The surface covered by this nanobody, on a glycoside hydrolase family 104 protein from Myxococcota, consisted of a short strand, the start of a helix and several surrounding loops. Nothing was measured experimentally: all structures and binding effects were computational predictions.

Target sequence: MNRFFLFAIATIAAATGCAGASDAPPDEPIDETSSAATGPTCSATRASGAVNRYQKALHDSIAYAEGTEGRGKDGYNIGFAYKTFSSCGRHPNVNTCSGRLCSTAAGRYQFLKRTWDSTARGIGASTFEPENQEKGAAYLISRVRRVSVPTNRAMTASEFSNAMSKLSYEWASLPPGRYGQPVRTHSQMRTDYCRNVGGC

Starting nanobody, numbered sequentially rather than by an antibody scheme: EVQLVESGGGLVQPGGSLRLSCVGSGRLTGATSTGWYRQAPGQEPEFLARISKSGSTNYADSVKGRFTISRDLAKSTVYLQMDYLKPEDTAVYYCNAAWFGGDISAWGQGTQVTVSS

The predicted pose of the binder on its target:
Amino acid sequence: MNRFFLFAIATIAAATGCAGASDAPPDEPIDETSSAATGPTCSATRASGAVNRYQKALHDSIAYAEGTEGRGKDGYNIGFAYKTFSSCGRHPNVNTCSGRLCSTAAGRYQFLKRTWDSTARGIGASTFEPENQEKGAAYLISRVRRVSVPTNRAMTASEFSNAMSKLSYEWASLPPGRYGQPVRTHSQMRTDYCRNVGGC
Amino acid sequence: EVQLVESGGGLVQPGGSLRLSCVGSGRLTGATSTGWYRQAPGQEPEFLARISKSGSTNYADSVKGRFTISRDLAKSTVYLQMDYLKPEDTAVYYCNAAWFGGDISAWGQGTQVTVSS
């Protein structure tokens, strides 16, 4: 049972405002065609200079854990349950169900809609293109989860273990697992990271 | 691993009452809301009632005054008390829980309610 049902839980990304949460259930899934004509088509290629190679190695390991790495446009066009979307002009905001669990998670790092909205504000993003998804992941790692990623070397084993613990609040697939979803083991994550970073 | 399990359905005469229960085997703690829907054969799902994290309730007009949602947080359970039942209340009743304004939600398997003389 190594197939992950992925969802990112951004427990803190909700706005700090006191706007009353709707007591009504979520609306029906957004019609995917409503946004397809208004922005750039998704790409597998991240824009140059979005993150340095040490940051990239960590991001790639998160995509590995979320199961989006190598799917569709290298995860950038992947919604919940591996459904695809075509426009990266905005977060698709499609509520997709796998069995009895439903989620708006989208992109290489499975951003929930509310998480993306607050993240996009924090990084000044106007689209959901690969470059902005990369900036968004970096923002969640450093600013929201307070993980420092070295800019000139690989993380040590203890730094990486601490990062997994903190980031597991953001991504359900990371060890030790906070949300009762399938998770990668610490060993699987470390092996993948060390491959991505060129050796540990 | 949130799983929602409904119970309390069955056969009842018109004018009768039933109380449905929805038990969360994971956490209902932290849910933005928990609520009830129903679906009759060949029809769209219908929202019935929802209770928010703060305890605020919301009802569909079709059931106001007859149905009451409540909860027991210690038991991770949400209830739907259904009074003055009519044949048109016949449906499968589903529990739903939502987090993060609905960005994540979960459904139970459903329980059959049949109102027939």
């Amino acid at each position: 049972m190594n197939r992950f049902f992925l969802f990112a839980i951004a427990t803190i990304a909700a706005a700090t405002g006191c706007a009353g949460a709707s007591d009504a259930p979520p609306d029906e899934p957004i019609d995917e065609t409503s946004s397809a004509a208004t922005g750039p088509t998704c790409s597998a290629t991240r824009a140059s200079g979005a993150v340095n190679r040490y940051q990239k190695a960590l991001h790639d390991s998160i995509a590995y854990a979320e199961g989006t790495e190598g799917r569709g446009k290298d995860g950038y066009n992947i919604g919940f349950a591996y459904k695809t979307f075509s426009s990266c002009g905005r977060h698709p905001n499609v509520n997709t169900c796998s069995g009895r669990l439903c989620s708006t998670a989208a992109g290489r790092y499975q951003f929930l809609k509310r998480t993306w909205d607050s993240t996009a504000r924090g990084i000044g993003a106007s689209t959901f293109e690969p470059e902005n998804q990369e900036k968004g992941a970096a923002y969640l790692i450093s600013r929201v989860r307070r993980v420092s990623v070295p800019t000139n070397r690989a993380m040590t084993a203890s730094e990486f273990s601490n990062a997994m613990s903190k980031l597991s609040y953001e991504w359900a697939s990371l060890p030790p697992g906070r949300y009762g979803q399938p998770v990668r083991t610490h060993s699987q994550m470390r092996t993948d990271y060390c491959r991505n970073v060129g050796g540990c | 691993e949130v799983q929602l399990v409904e119970s309390g359905g069955g056969l009842v005469q018109p004018g009768g009452s039933l109380r449905l229960s929805c038990v969360g085997s994971g956490r209902l703690t932290g849910a933005t809301s928990t609520g009830w829907y129903r679906q009759a054969p060949g029809q769209e799902p219908e929202f019935l009632a929802r209770i928010s994290k703060s305890g605020s309730t919301n009802y569909a007009d079709s059931v106001k005054g007859r149905f009451t949602i409540s909860r027991d947080l210690a038991k991770s359970t949400v209830y739907l008390q259904m009074d003055y039942l009519k044949p048109e209340d016949t449906a499968v009743y589903y529990c739903n829980a939502a987090w993060f304004g609905g960005d994540i939600s979960a459904w139970g398997q459903g329980t059959q309610v049949t109102v027939s003389s």

CDR3 and the framework after it ran along the strand, with binder Asp103, Ser105 and Trp107 pairing backbone to backbone with target Thr104, Cys102 and Arg100. Elsewhere, binder Tyr37 and Phe47 rested on target Pro25. Residues below belong to the binder unless marked as the target's.

The first mutant, Ile104→Thr, replaced a CDR3 side chain that lay against target Ile9 and Leu112. Predicted affinity fell far below that of the starting design, which remained the incumbent. No reliable pose emerged, and threonine was probably too small and polar for this hydrophobic patch.

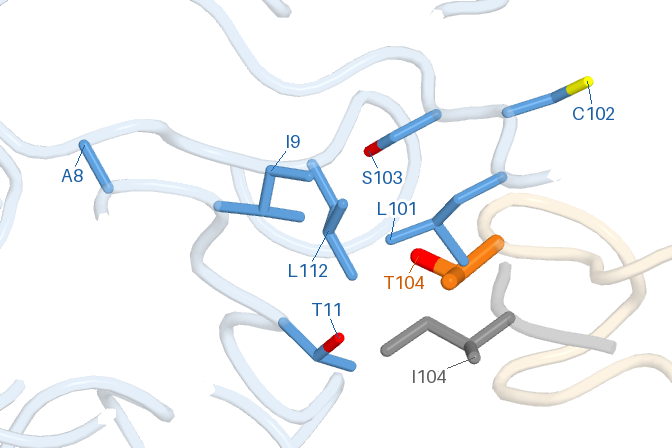
Ile104→Thr, with the old side chain gray, the new one orange, and target residues including Ile9, Leu101 and Leu112 blue. Dashes in these pictures mark polar contacts in a single prediction; only those that persist from model to model count as bonds in the text.

Ile104→Val + Ala106→Asp changed the same isoleucine and a CDR3 alanine that grazed target Arg100 and Leu101. Computed binding went down. Asp106 kept those light contacts, while valine held target Leu112 but lost target Ile9, and the pose shifted. Shorter hydrophobic reach was a plausible cause, though the added charge may have contributed.

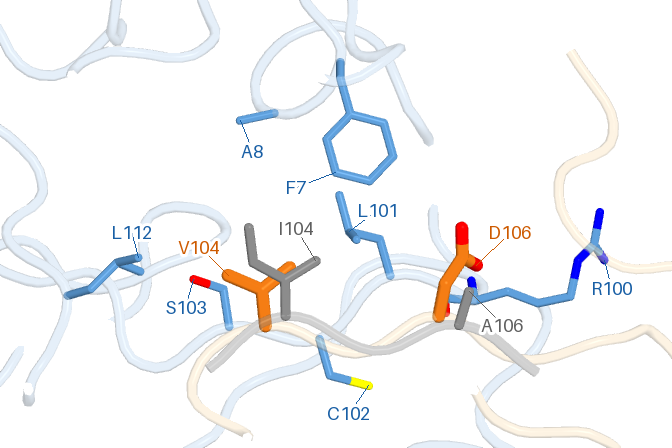
Ile104→Val + Ala106→Asp beside target Arg100, Leu101 and Leu112.

Ser52→Ala + Gly101→Asn + Asp103→Glu + Ser105→Asn altered a CDR2 contact with target Asp23, a CDR3 glycine brushing target Arg114, and two strand-pairing residues. This mutant scored far below the incumbent. It could not be placed with confidence; disturbed strand pairing was possible, but no single mutation could be blamed.

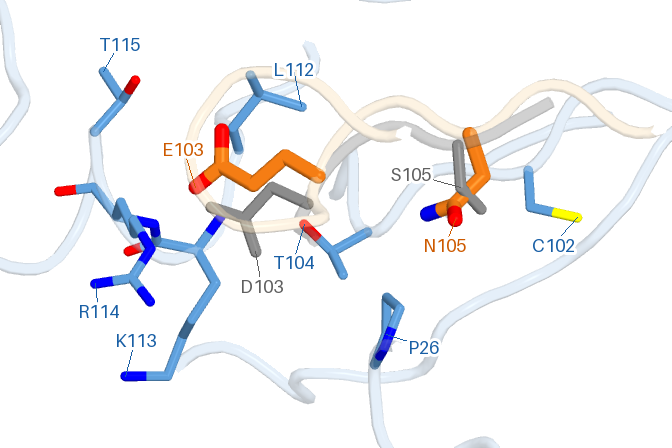
Asp103→Glu + Ser105→Asn overlaid on the earlier pose, with target Cys102, Thr104 and Arg114.

Asp103→His changed only the aspartate, which hydrogen-bonded to target Thr104 and the backbone of target Arg114 and sat against target Leu112. Predicted binding was sharply reduced. With no credible pose to inspect, the likely explanation was that a bulky ring could not replace a compact hydrogen-bond acceptor.

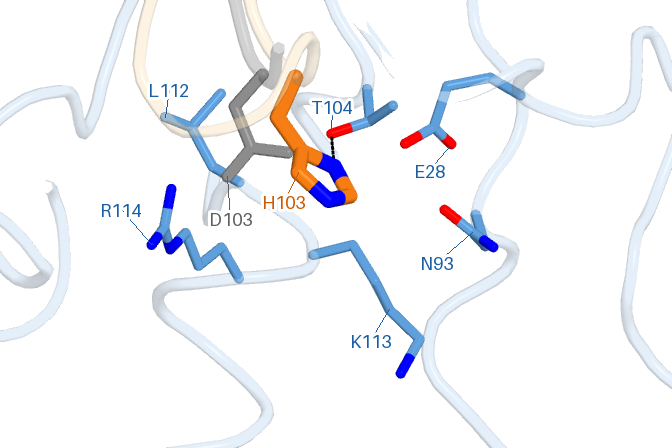
Asp103→His among target Thr104, Leu112, Lys113 and Arg114.

In CDR1, Arg27→Pro + Ser33→Pro replaced an arginine with no lasting target contact and a serine that skimmed target Asp23. Predicted affinity rose, making this the incumbent. In a shifted pose, Pro27 lightly touched target Tyr179, Pro33 had no steady partner, and Arg50 lost its hydrogen bond to target Asp23. Such sparse contacts hardly explained the gain; proline restricts the backbone and may have steadied the loop.

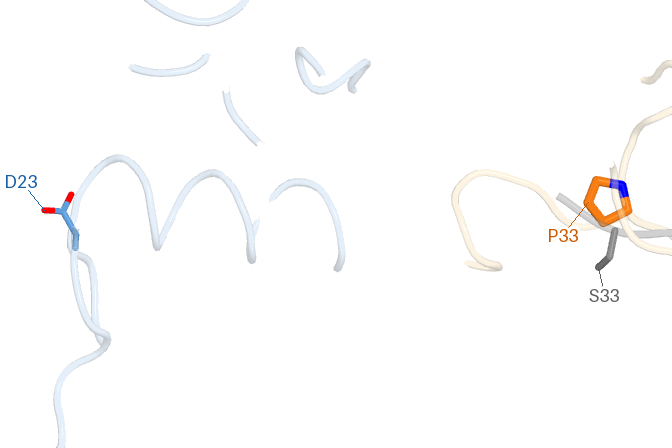
Ser33→Pro near target Asp23.

Ser52→Lys + Ala98→Leu changed CDR2 and CDR3 residues that had no persistent target contact in this incumbent. Predicted binding was essentially unchanged, and the pair was not kept. Neither new side chain engaged the target, although the pose moved and Pro27 met target Gly180.

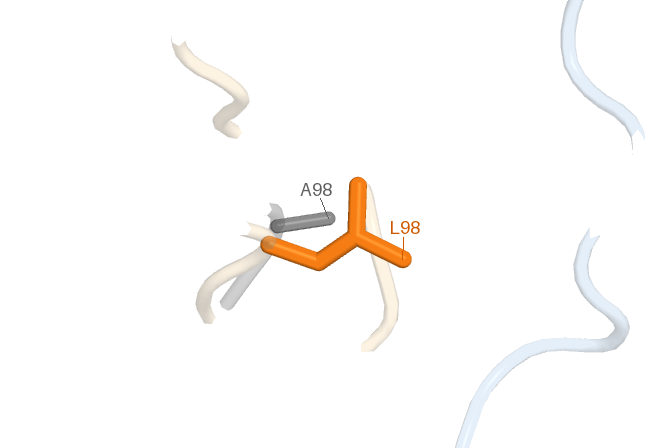
Ala98→Leu, with the old binder overlaid on the new pose and no target residue close enough to draw.

Thr29→Ile + Gly101→Asn + Asp103→Glu + Ser105→Gln involved an unengaged CDR1 threonine, the glycine near target Arg114, and the partners of target Thr104 and Cys102. Computed binding dropped steeply, with no dependable pose. Glutamate retains the charge but reaches farther, so it may have misplaced the hydrogen bonds, though its effect was not isolated.

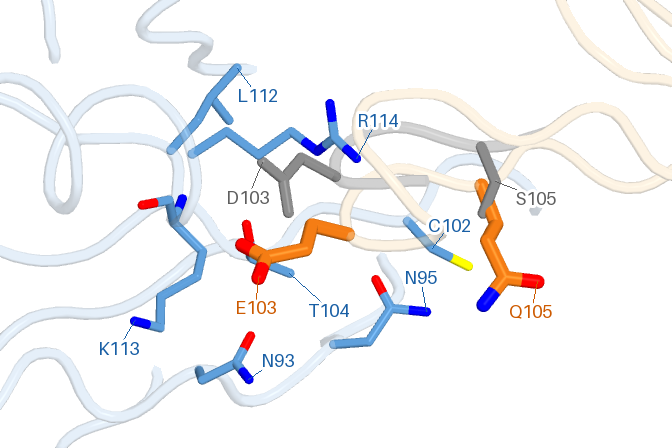
Asp103→Glu + Ser105→Gln overlaid on the earlier pose, with target Cys102, Thr104 and Arg114.

Asp103→Asn put a neutral residue of similar shape where aspartate nestled among target Thr104, Leu112, Lys113 and Arg114. It scored below the incumbent. Asparagine kept the hydrogen bonds and added one to the backbone of target Lys113, but no longer packed against target Lys113 or Arg114. Negative charge probably mattered here, since it suits both basic neighbours and the exposed backbone amides at a helix start.

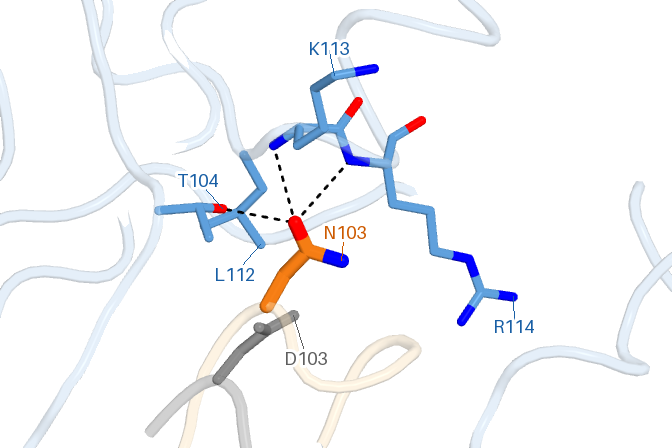
Asp103→Asn with target Thr104, Leu112, Lys113 and Arg114.

Pro27→Ile + Ser105→Leu replaced the proline grazing target Tyr179 and the serine paired with target Cys102. A large fall in predicted affinity followed, and the pose became uncertain. A looser CDR1, crowding beside the strand, or both could have been responsible.

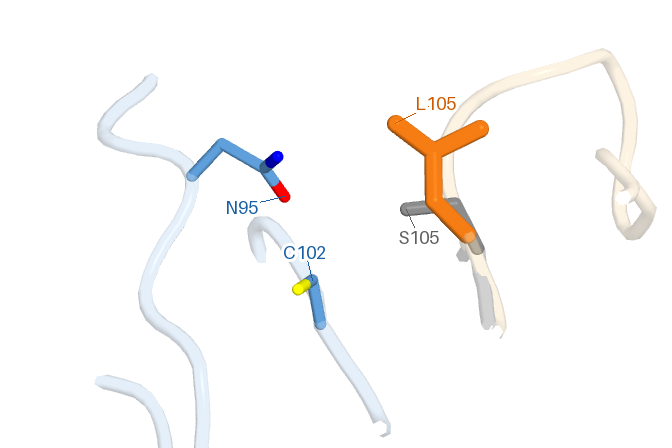
Ser105→Leu overlaid on the earlier pose, near target Asn95 and Cys102.

Thr29→Phe + Thr32→Asn + Ala98→Leu + Ile104→Leu changed three CDR residues without stable contacts, plus the isoleucine on target Ile9 and Leu112. Computed binding went up, and all four mutations were carried forward. Leu104 lay against target Ile9 and Leu101, and Leu98 against target Pro26, while Phe29 and Asn32 stayed unengaged. The pose shifted, bringing Pro27 to target Gly180, Leu28 to target Tyr179 and Phe100 to target Ile12. Broader hydrophobic packing probably helped, but the credit belonged to the set.

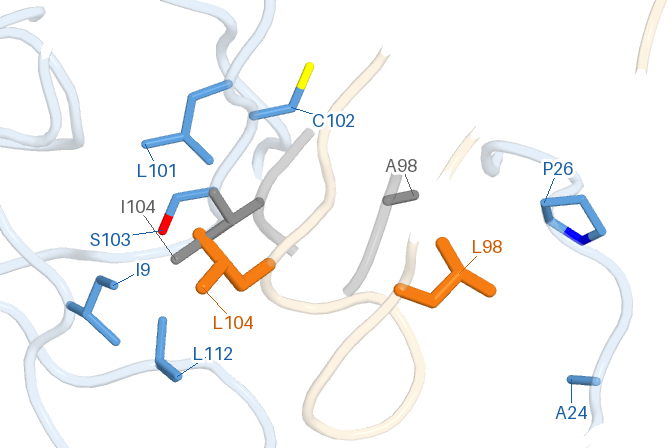
Ala98→Leu + Ile104→Leu with target Ile9, Pro26, Leu101 and Leu112.

Ser52→Lys was then made alone, in an incumbent where the serine touched target Asp23. Predicted binding was improved, and this mutant became the incumbent. Lysine formed no steady contact; Trp107 gained target Pro26 and Phe100 lost target Ile12. Longer-range attraction to the target's aspartate was conceivable, but the earlier neutral result alongside Ala98→Leu suggested that any benefit depended on context.

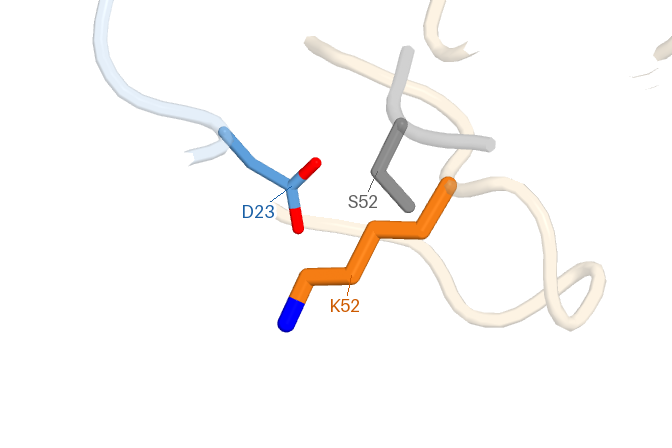
Ser52→Lys near target Asp23.

Pro33→Arg replaced a CDR1 proline that had no regular partner on the target. The mutant scored far below the incumbent. Arginine only brushed target Pro25, and the altered pose separated Pro27 from target Gly180, Leu28 from target Tyr179 and Tyr37 from target Pro26. Position 33 appeared to act indirectly, through loop shape or the room its side chain needed.

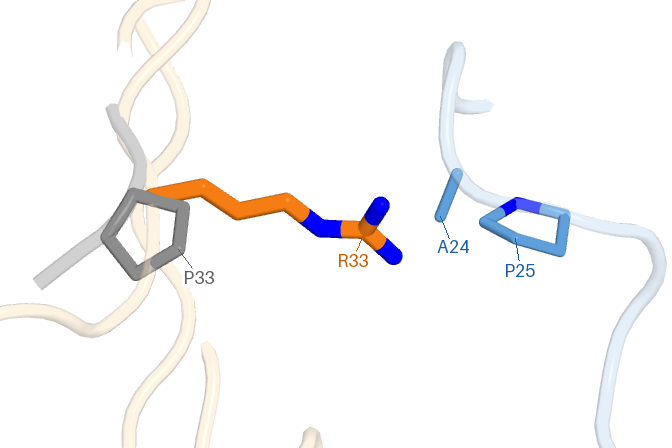
Pro33→Arg near target Ala24 and Pro25, with the old binder overlaid on the new pose.

Pro27→Arg restored the original residue where proline now rested against target Arg178, Tyr179 and Gly180. Predicted affinity fell. Arginine made only glancing contact with target Arg178 and Tyr179, and Tyr37 and Trp107 lost target Pro26. This supported a contribution from Pro27 itself, whose compact ring probably fitted better than a positive side chain beside another arginine.

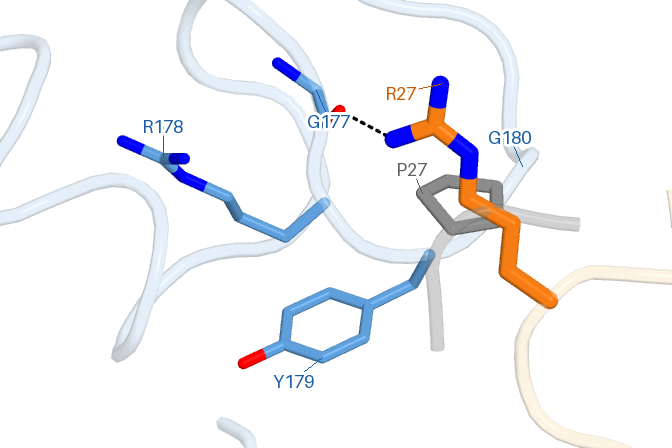
Pro27→Arg beside target Arg178, Tyr179 and Gly180.

Lys52→Glu + Phe100→Asp + Gly102→Glu + Ala106→Pro replaced the CDR3 phenylalanine on target Ile9 and Leu112, the alanine skimming target Arg100 and Leu101, and two unengaged residues. Computed binding went down heavily, leaving no trustworthy pose. Charge on the hydrophobic patch and proline in the pairing segment were both plausible causes.

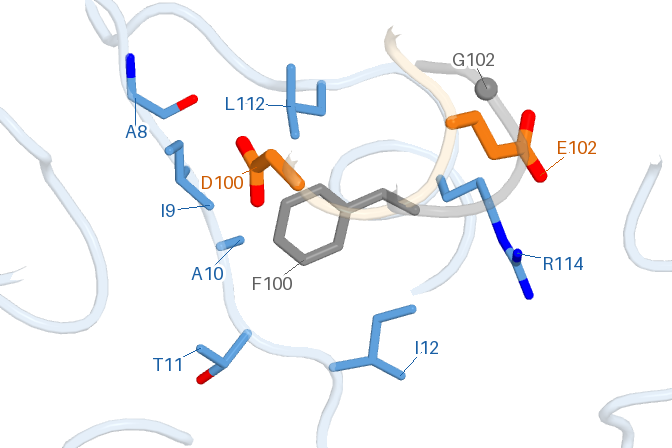
Phe100→Asp + Gly102→Glu overlaid on the earlier pose, with target Ile9, Leu112 and Arg114.

Leu28→Val + Ser105→Arg changed the CDR1 leucine on target Tyr179 and the serine bonded to target Cys102. Predicted binding was greatly reduced. Arg105 preserved the backbone hydrogen bond, but valine lost the tyrosine, and the shifted pose parted Pro27 from target Gly180 and Trp107 from target Pro26. Either valine's shorter reach or arginine's bulk could have loosened the packing.

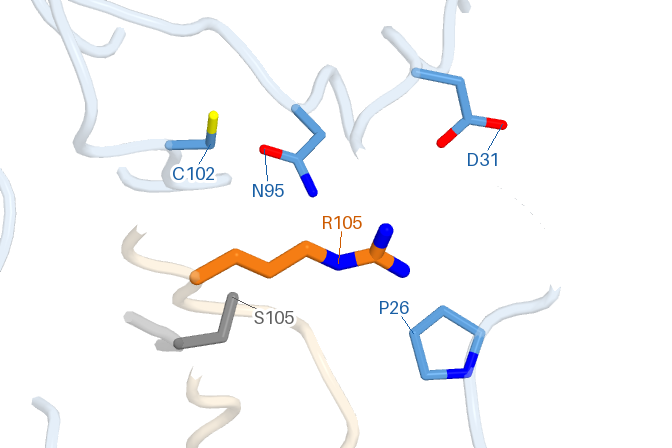
Ser105→Arg with target Pro26, Asp31, Asn95 and Cys102.

Asp103→Tyr + Ala106→Pro replaced the aspartate bonded to target Thr104 and Arg114 and the alanine beside target Arg100 and Leu101. Predicted affinity fell sharply, and no convincing pose was found. Tyrosine was probably too large for the site, and proline may have distorted the neighbouring backbone.

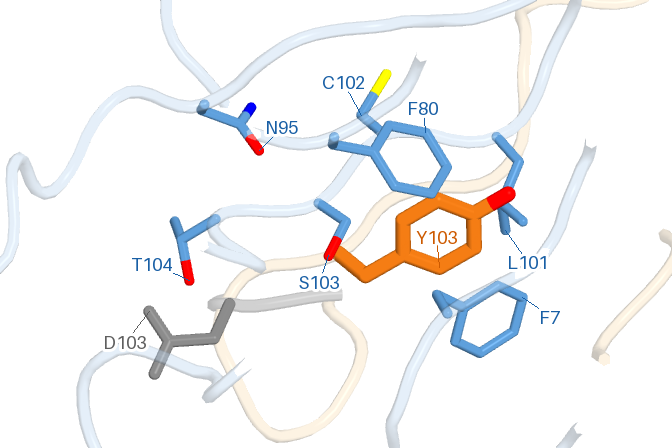
Asp103→Tyr overlaid on the earlier pose, with target Leu101, Cys102, Ser103 and Thr104.

The best design was the incumbent established by Ser52→Lys, carrying Arg27→Pro + Thr29→Phe + Thr32→Asn + Ser33→Pro + Ser52→Lys + Ala98→Leu + Ile104→Leu. It scored far above the start, with a confidently modelled interface.

Final sequence: EVQLVESGGGLVQPGGSLRLSCVGSGPLFGANPTGWYRQAPGQEPEFLARIKKSGSTNYADSVKGRFTISRDLAKSTVYLQMDYLKPEDTAVYYCNALWFGGDLSAWGQGTQVTVSS

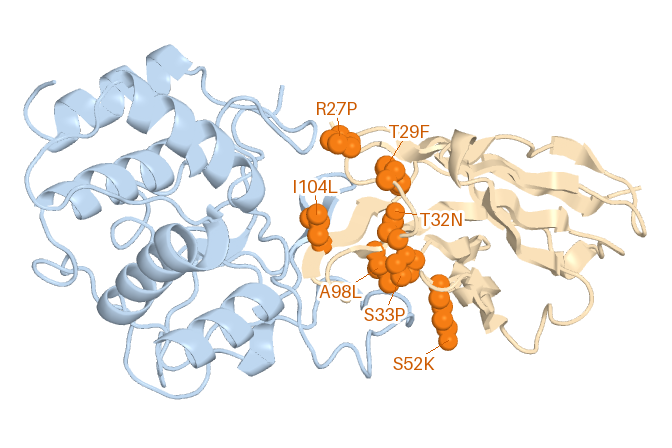
The whole final complex, with the target pale blue, the binder pale orange and side chains differing from the start as orange spheres.

The predictions favored a binder paired with the target's strand through positions 103, 105 and 107. Aspartate was preferred at 103, even over asparagine. Serine was the safest choice at 105, although its replacements always came with other mutations. Sizeable hydrophobic residues suited 100 and 104, with Phe100 ending on target Ile9 and Leu112, and Leu104 on target Phe7 and Leu101.

Around that core, the predictions favored Pro27 and Leu28 against target Tyr179, aromatic Tyr37 and Trp107 on target Pro26, and Pro33 and Lys52 as apparently indirect supports. They disfavored a small polar residue at 104, a neutral or bulky one at 103, and arginine at 27 or 33. Less certainly, because the evidence came from combined mutations, they argued against an acid at 100, a larger side chain at 105 and proline at 106.